Nanobody designs against the arsenical resistance operon repressor

Target, the arsenical resistance operon repressor from Gammaproteobacteria: MSLLPLQLFKNLADETRLGIVLLLKARGELCVCDLCTALAQSQPKISRHLAMLRESGLLRDRKQGKWVHYRLSPQMPAWAAQVIEQAWLSQQDDVRLMISRLTDGPGCR

Starting binder, a nanobody (VHH): QLQLVESGGGLVQAGGSMRLSCAASRNIENYLVGWHRQAPGKQRELVAKIIDDITYYADSVKGRFTISRDNTKNTVYLQMNSLKVEDTAVYYCAAREISREPVYWGQGTQVTVSS

Predicted complex (target, then binder):
């Protein structure tokens, strides 16, 4: 299925899903634990939103040991990547704040 | 264990409309629910799927089919408009809890579109 604008905008019309997408834009790849920490949200909530984004084709996952890592899909069309980039540019301070919650602690590594 | 029962299939003339229903034995609010179809001699293919209010459609049915859900009735619908002979198939309802196995399937309902 091709990614359509309505699908993208419906996915991004949620604070948690938008936060996940912007964090992945900024960092490239993160695991569930990092996303929970950065967004200050429970793992069940984060995992549900990750599943929704994956089913939309916006994320890819991969297993590394016992952890699942997520990244923005490399198959994302250029127009969708540009929408995400513009949203990220408008939210850089908020994204930096979320990233600052990540420490050198155990995380997913 | 989740049970799914499809209904609403039957015979319809090309250009007509039909609505399929998939009744679940319990709450499906946290499930990805989809409709698949299998025409004779063909592989089963995804037709539409829904999670929350986000819907997805195969290119072959976009603009003609609409998936929707009613969580108070634990039911997912497939409204099929502008039906074509090539839409003839057994239609199956499938549901999967997000990020989990297994997938639960109904037994299917036949849709036959005559010219």
């Amino acid at each position: 299925m091709s990614l359509l604008p309505l699908q993208l905008f419906k996915n991004l019309a949620d604070e948690t899903r938008l936060g996940i997408v912007l964090l992945l834009k900024a960092r490239g790849e993160l695991c569930v634990c990092d996303l929970c920490t950065a967004l200050a949200q429970s793992q069940p909530k984060i995992s549900r939103h990750l599943a929704m984004l994956r089913e939309s084709g916006l994320l890819r996952d991969r297993k590394q040991g016992k952890w699942v890592h997520y990244r923005l899909s490399p198959q994302m069309p250029a127009w969708a990547a540009q929408v995400i980039e513009q949203a990220w540019l408008s939210q850089q301070d908020d994204v930096r704040l979320m990233i600052s919650r990540l420490t050198d602690g155990p995380g997913c590594r | 264990q989740l049970q799914l029962v499809e209904s609403g299939g039957g015979l319809v003339q090309a250009g007509g409309s039909m609505r399929l229903s998939c009744a679940a034995s319990r709450n499906i609010e946290n499930y990805l629910v989809g409709w698949h179809r299998q025409a004779p001699g063909k592989q089963r293919e995804l037709v539409a799927k829904i999670i929350d209010d986000i819907t997805y459609y195969a290119d072959s049915v976009k603009g003609r089919f609409t998936i929707s859900r009613d969580n108070t009735k634990n039911t997912v619908y497939l409204q099929m408009n502008s039906l074509k002979v090539e839409d003839t198939a057994v239609y199956y309802c499938a549901a999967r809890e997000i990020s989990r196995e297994p997938v639960y399937w109904g037994q299917g309902t036949q849709v036959t579109v005559s010219s």

The site on the target spans two stretches of sequence. One holds the loop residues Met1, Ser2 and Leu4 and the helical residues Leu6, Gln7, Lys10, Asn11 and Arg17. The other is helical and holds Ser47, Arg48, Ala51, Met52, Arg54, Glu55 and Ser56. Numbering is sequential along each chain and follows no antibody scheme.

All structures and binding changes here are a computational model's predictions, and none has been measured. Each design is made from the baseline, meaning the best binder so far, and compared with it. The first baseline is the starting nanobody, which the model cannot place reliably on the target.

Design 1. The change is I98T in the binder's CDR3, trading isoleucine for a smaller branched residue with a hydroxyl. With the baseline's placement uncertain, Ile98 has no contacts to cite. Against the baseline, I98T is predicted to be worse. The variant has no dependable pose either, so losing nonpolar surface is only a possible cause. Ile98 stays.

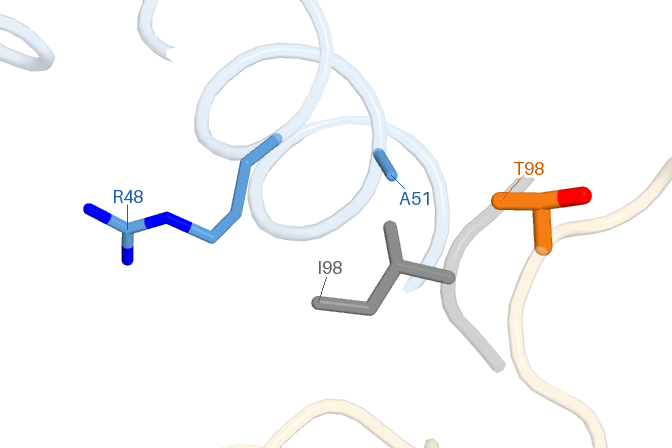
Close-up of I98T with target Arg48 and Ala51, showing the old side chain in gray, the new one in orange and the target's residues in blue. Only one of the repeated predictions is pictured each time, with dashes for its possible hydrogen bonds; some don't hold up in repeat predictions, and the text doesn't count them.

Design 2. S99R replaces a small CDR3 serine, whose partners are unknown, with a long, positively charged arginine. The prediction for the binder is that S99R makes it bind the target worse. Its placement remains uncertain, so the effects of size and charge cannot be told apart. The change is dropped.

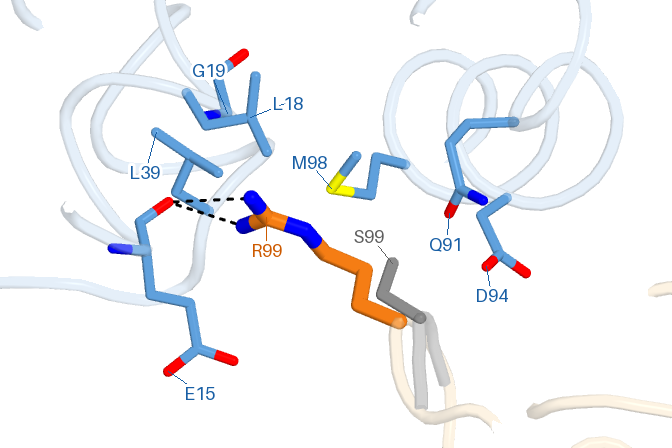
Close-up of S99R, with the old binder laid onto the new pose and target residues including Glu15, Leu18, Gln91 and Asp94.

Design 3. E29D, in CDR1, keeps the negative charge of Glu29 and shortens its reach by one carbon. With E29D, the binder is expected to bind the target less readily. Neither version has trustworthy contacts that could explain this, and Glu29 stays.

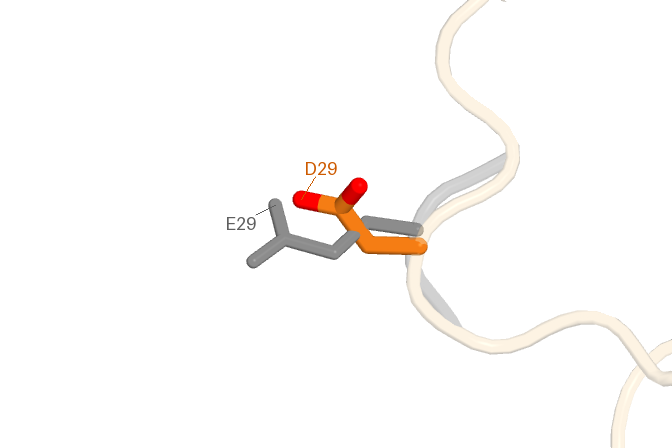
Close-up of E29D, with no target residue near enough to be drawn.

Design 4. I54Q puts a flexible, polar glutamine in place of Ile54 in CDR2, which has no established partners. The predicted consequence of I54Q is weakened binding. No reliable pose emerges. A preference for a nonpolar side chain is a reasonable guess, and Ile54 is retained.

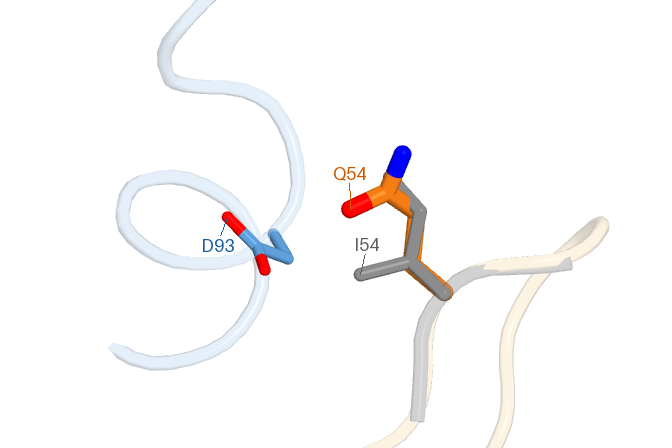
Close-up of I54Q with target Asp93, the old binder laid onto the new pose.

Design 5. I51V, D53A and Y56E alter CDR2 together, trimming an isoleucine, removing one carboxylate and putting another in place of an aromatic ring. None of the old residues has assignable contacts. Set against the baseline, the combination is computed to be worse. The model still cannot settle on a placement, and the loss cannot be pinned on any one change. All three are dropped.

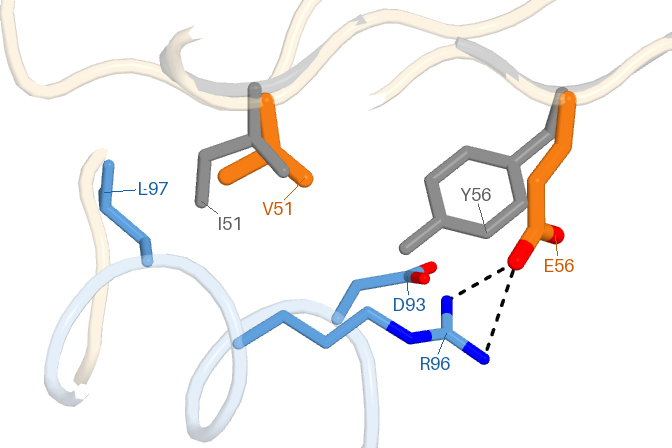
Close-up of Y56E and I51V with target Asp93, Arg96 and Leu97, the old binder laid onto the new pose.

Design 6. N30Q lengthens Asn30 in CDR1 by one carbon and keeps its amide. In the model, N30Q makes the nanobody bind the target worse. The pose is doubtful both before and after, which leaves the result unexplained. The baseline stands.

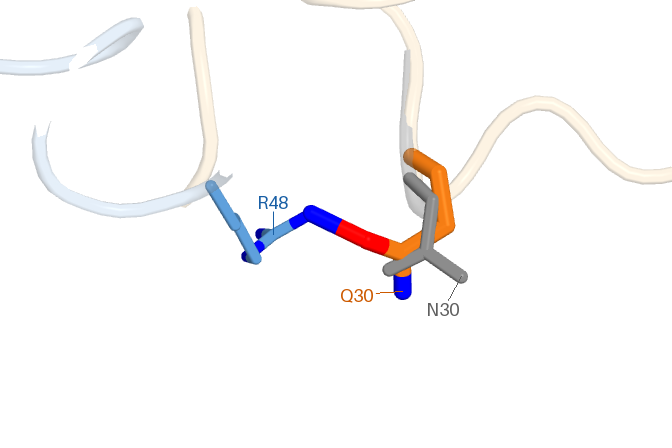
Close-up of N30Q with target Arg48.

Design 7. N30Y and L32H bring ring side chains into CDR1, while I51V shortens a CDR2 side chain. What the old residues touch is undetermined. Carrying these changes, the binder is predicted to bind the target less readily. There is again no credible interface to inspect, and none of the changes is kept.

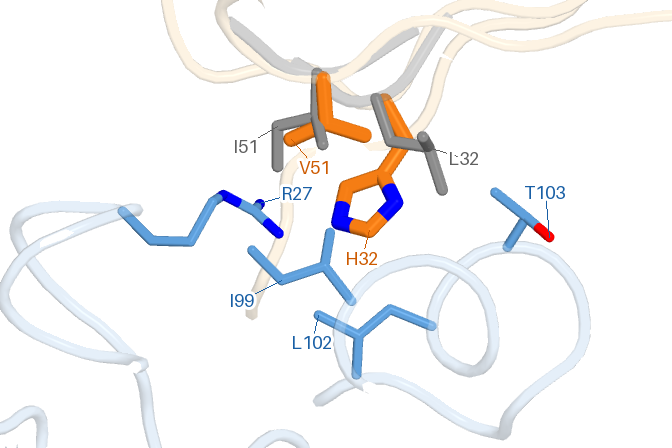
Close-up of L32H and I51V with target Arg27, Ile99, Leu102 and Thr103, the old binder laid onto the new pose.

Design 8. I51L moves the branch point of Ile51 in CDR2 while preserving its size and nonpolar character. The computed consequence is weaker binding. Side-chain shape may matter here, although neither residue can be placed against the target with confidence. Ile51 stays.

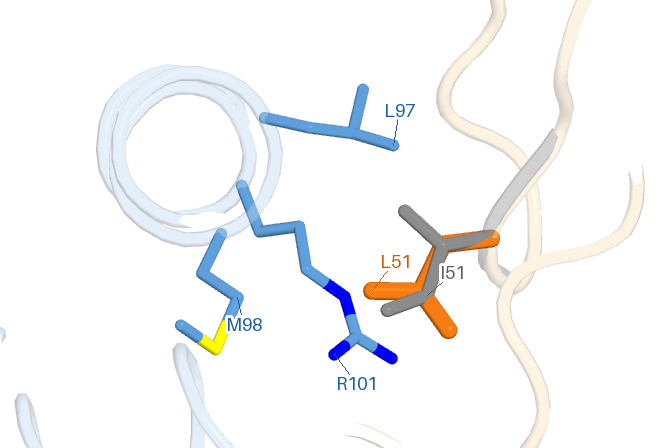
Close-up of I51L with target Leu97, Met98 and Arg101, the old binder laid onto the new pose.

Design 9. L32P replaces Leu32 in CDR1, still without known partners, with proline, which restricts the backbone and removes its amide hydrogen. Relative to the baseline, the prediction for L32P is worse. The pose stays unresolved. Either the lost leucine side chain or the backbone constraint could be responsible, and the change is dropped.

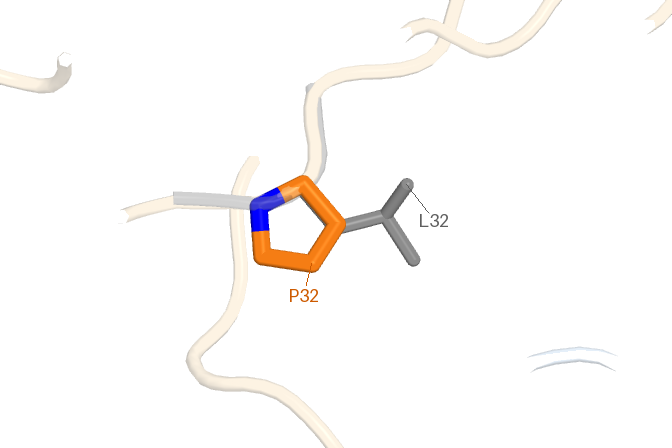
Close-up of L32P, the old binder laid onto the new pose, with no target residue near enough to be drawn.

Design 10. T55P puts proline in place of Thr55 in CDR2, which likewise has no known partners. The prediction is that T55P makes the nanobody bind the target far better. The model now places the binder with confidence, and the backbone of Pro55 forms a hydrogen bond to target Gln7. Because that bond uses the main chain, the likely contribution of proline is conformational: its ring may hold CDR2 in a shape that fits the target. T55P is carried forward as the new baseline.

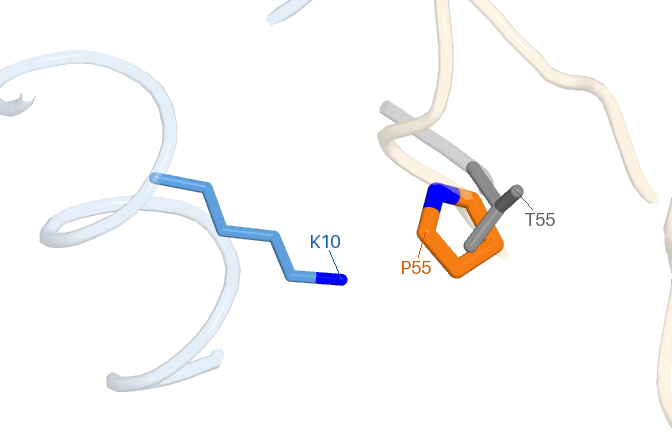
Close-up of T55P with target Lys10.

Design 11. S99T adds a methyl group to Ser99 in CDR3, which only grazes target Ser47, Arg48 and Ala51. With S99T, the binder is expected to bind the target more readily. Thr99 rests against target Arg48, and elsewhere the backbone of binder Asp53 gains a hydrogen bond to target Lys10. Arginine has a nonpolar stem beneath its charged tip, and the added methyl plausibly fills a small gap beside it. S99T joins T55P in the baseline.

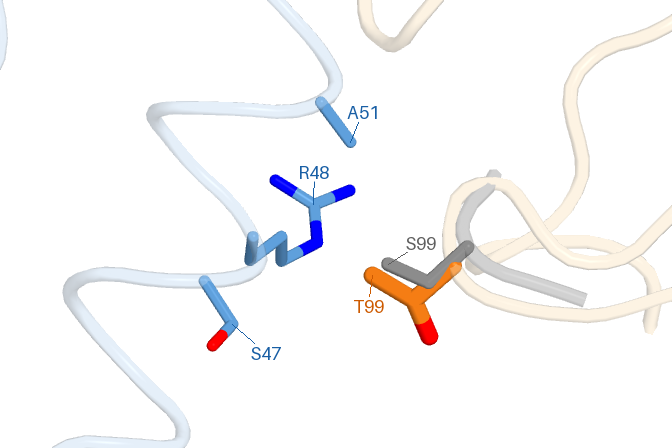
Close-up of S99T with target Ser47, Arg48 and Ala51.

Design 12. The changes are L32N in CDR1, with I98F and T99I in CDR3. In the baseline, Leu32 lies against target Glu55, Ile98 against target Ala51 and Met52, and Thr99 against target Arg48. The predicted consequence is greatly weakened binding. The binder no longer has a reliable pose. Phenylalanine may crowd the helix, asparagine may pack less well than leucine, or the threonine hydroxyl may be missed, but this design cannot separate those possibilities. All three changes are discarded.

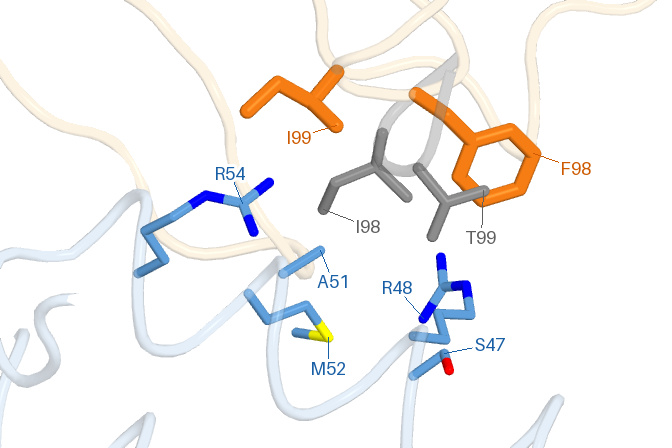
Close-up of I98F and T99I with target Ser47, Arg48, Ala51, Met52 and Arg54, the variant laid onto the earlier design's pose.

Design 13. I51V and I54D in CDR2 come with I98L in CDR3. Beforehand, Ile51 touches target Met52 and Glu55, Ile54 touches target Lys10 and Asn11, and Ile98 covers target Ala51 and Met52. Against the baseline, the set is computed to be far worse. The placement becomes uncertain. Aspartate might seem a natural partner for target Lys10, but any such attraction fails to rescue this combination. Disrupted nonpolar packing is a plausible cause, with no single change isolated. The baseline stands.

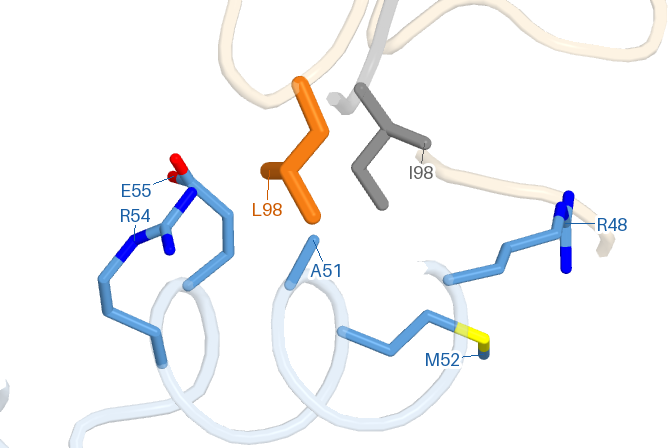
Close-up of I98L with target Arg48, Ala51, Met52, Arg54 and Glu55, the variant laid onto the earlier design's pose.

Design 14. D52W puts tryptophan in place of Asp52 in CDR2, which forms a salt bridge with target Arg48 and leans on target Met52. In the model, D52W makes the nanobody bind the target far worse. No dependable pose remains. Tryptophan cannot supply the negative charge and needs much more room, so both the lost salt bridge and crowding may contribute. Asp52 stays.

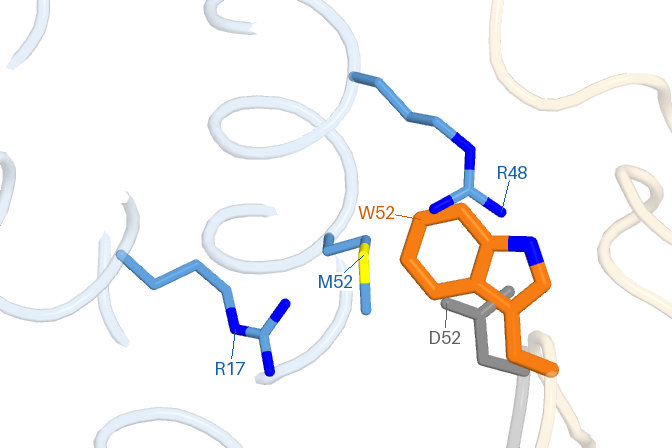
Close-up of D52W with target Arg17, Arg48 and Met52, the variant laid onto the earlier design's pose.

Design 15. I98Y introduces an aromatic side chain in CDR3, where Ile98 sits on target Ala51 and Met52. With I98Y, the binder is predicted to bind the target less readily. Tyr98 keeps both partners, also reaches target Arg48, and makes a backbone hydrogen bond to target Arg54. Binder Asn30 and Tyr56 gain hydrogen bonds to target Arg48 and Ser56, respectively. However, binder Asp52 loses its salt bridge with target Arg48, and binder Asp53 loses its backbone bond to target Lys10. The larger ring seems to rearrange the interface, giving up interactions worth more than those it adds. The change is dropped.

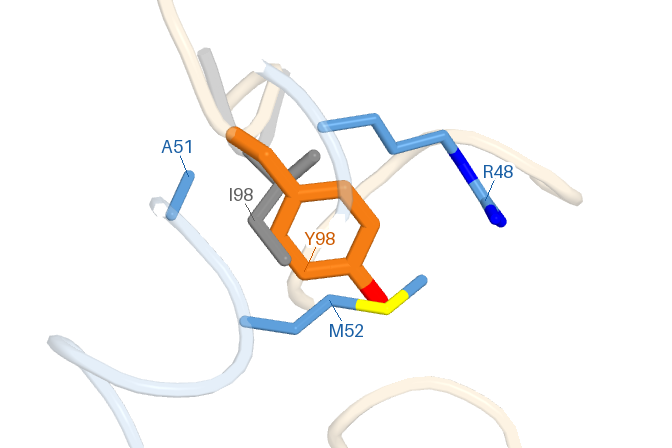
Close-up of I98Y with target Arg48, Ala51 and Met52.

Design 16. N30D, Y57I and I98V alter CDR1, CDR2 and CDR3, respectively. In the baseline, Asn30 just brushes target Arg48, Tyr57 has marginal contact with target Met1 and Gln7, and Ile98 rests on target Ala51 and Met52. The predicted consequence is strengthened binding. Asp30 makes a backbone hydrogen bond to target Arg48, Ile57 only skims target Met1, and Val98 retains both of isoleucine's partners. In the framework, binder Asp59 gains a hydrogen bond to the backbone of target Ser2. Extra negative charge near the arginine may help, and a smaller residue at 57 may let the target's N-terminus approach, but no change can be credited alone. All three enter the baseline.

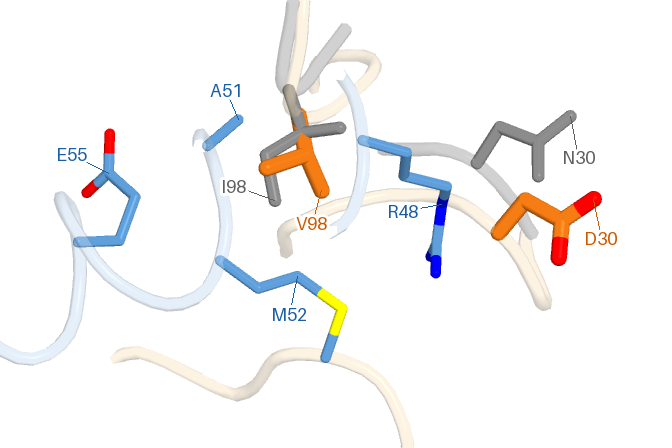
Close-up of I98V and N30D with target Arg48, Ala51, Met52 and Glu55.

Design 17. I54H places a polar imidazole ring in CDR2, where Ile54 nestles against target Gln7, Lys10 and Asn11. Compared with the baseline, I54H is predicted to be far worse. The model loses confidence in the pose. Although these target residues are polar, their side chains offer carbon surfaces that isoleucine probably fits better than a flat, polar ring does. That reading agrees with the earlier glutamine and aspartate variants, though the first lacks a posed baseline and the second comes with other changes. Ile54 stays.

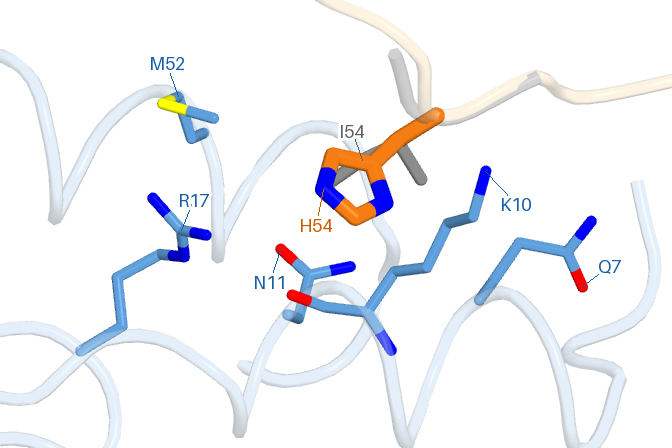
Close-up of I54H with target Gln7, Lys10, Asn11, Arg17 and Met52, the variant laid onto the earlier design's pose.

The best binder overall is design 16, which carries N30D, T55P, Y57I, I98V and S99T. It is predicted to bind far better than the starting nanobody, and its interface is modelled with confidence.

Final binder: QLQLVESGGGLVQAGGSMRLSCAASRNIEDYLVGWHRQAPGKQRELVAKIIDDIPYIADSVKGRFTISRDNTKNTVYLQMNSLKVEDTAVYYCAAREVTREPVYWGQGTQVTVSS

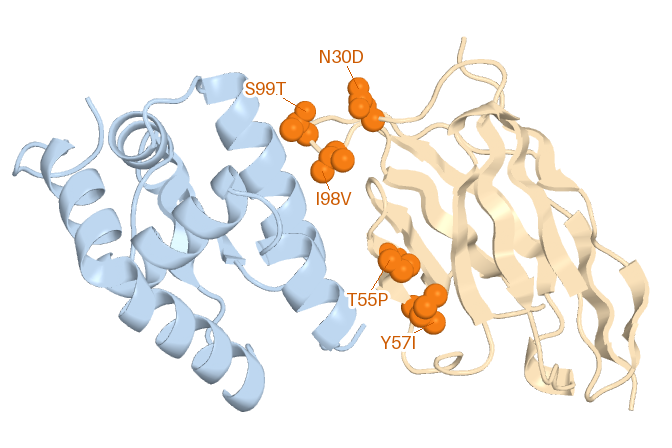
The whole final complex, with the target in pale blue, the binder in pale orange and the side chains that differ from the start as orange spheres.

For this target, the predictions favor an interface built around the binder's CDR2. Proline at 55 gives the one large gain, probably by shaping the loop. Beside it, Ile54 supplies a branched nonpolar side chain for target Gln7, Lys10 and Asn11, while Tyr56 lies against target Gln7 and Ser56 and hydrogen bonds to target Asn11.

Along the helix from target Arg48 to Glu55, the favored pattern is compact packing flanked by complementary charges. Binder Ile51 and Val98 both meet target Met52, and Val98 also covers target Ala51. Target Arg48 takes a salt bridge from binder Asp52, a backbone hydrogen bond from Asp30 and packing from Thr99. Target Glu55 pairs with binder Lys49 and Arg96, with Leu32 and Ile51 alongside. The binder's framework meets the target's N-terminal loop through Leu46, Asp59 and Lys62, although these positions, like Lys49 and Arg96, are untested.

The predictions argue against polar replacements for binder Ile54, a bulky neutral residue in place of Asp52, and aromatic rings at 98. They favor modest side chains at 98 and 99, and new contacts that leave the salt bridge to target Arg48 and the backbone bond to target Lys10 intact.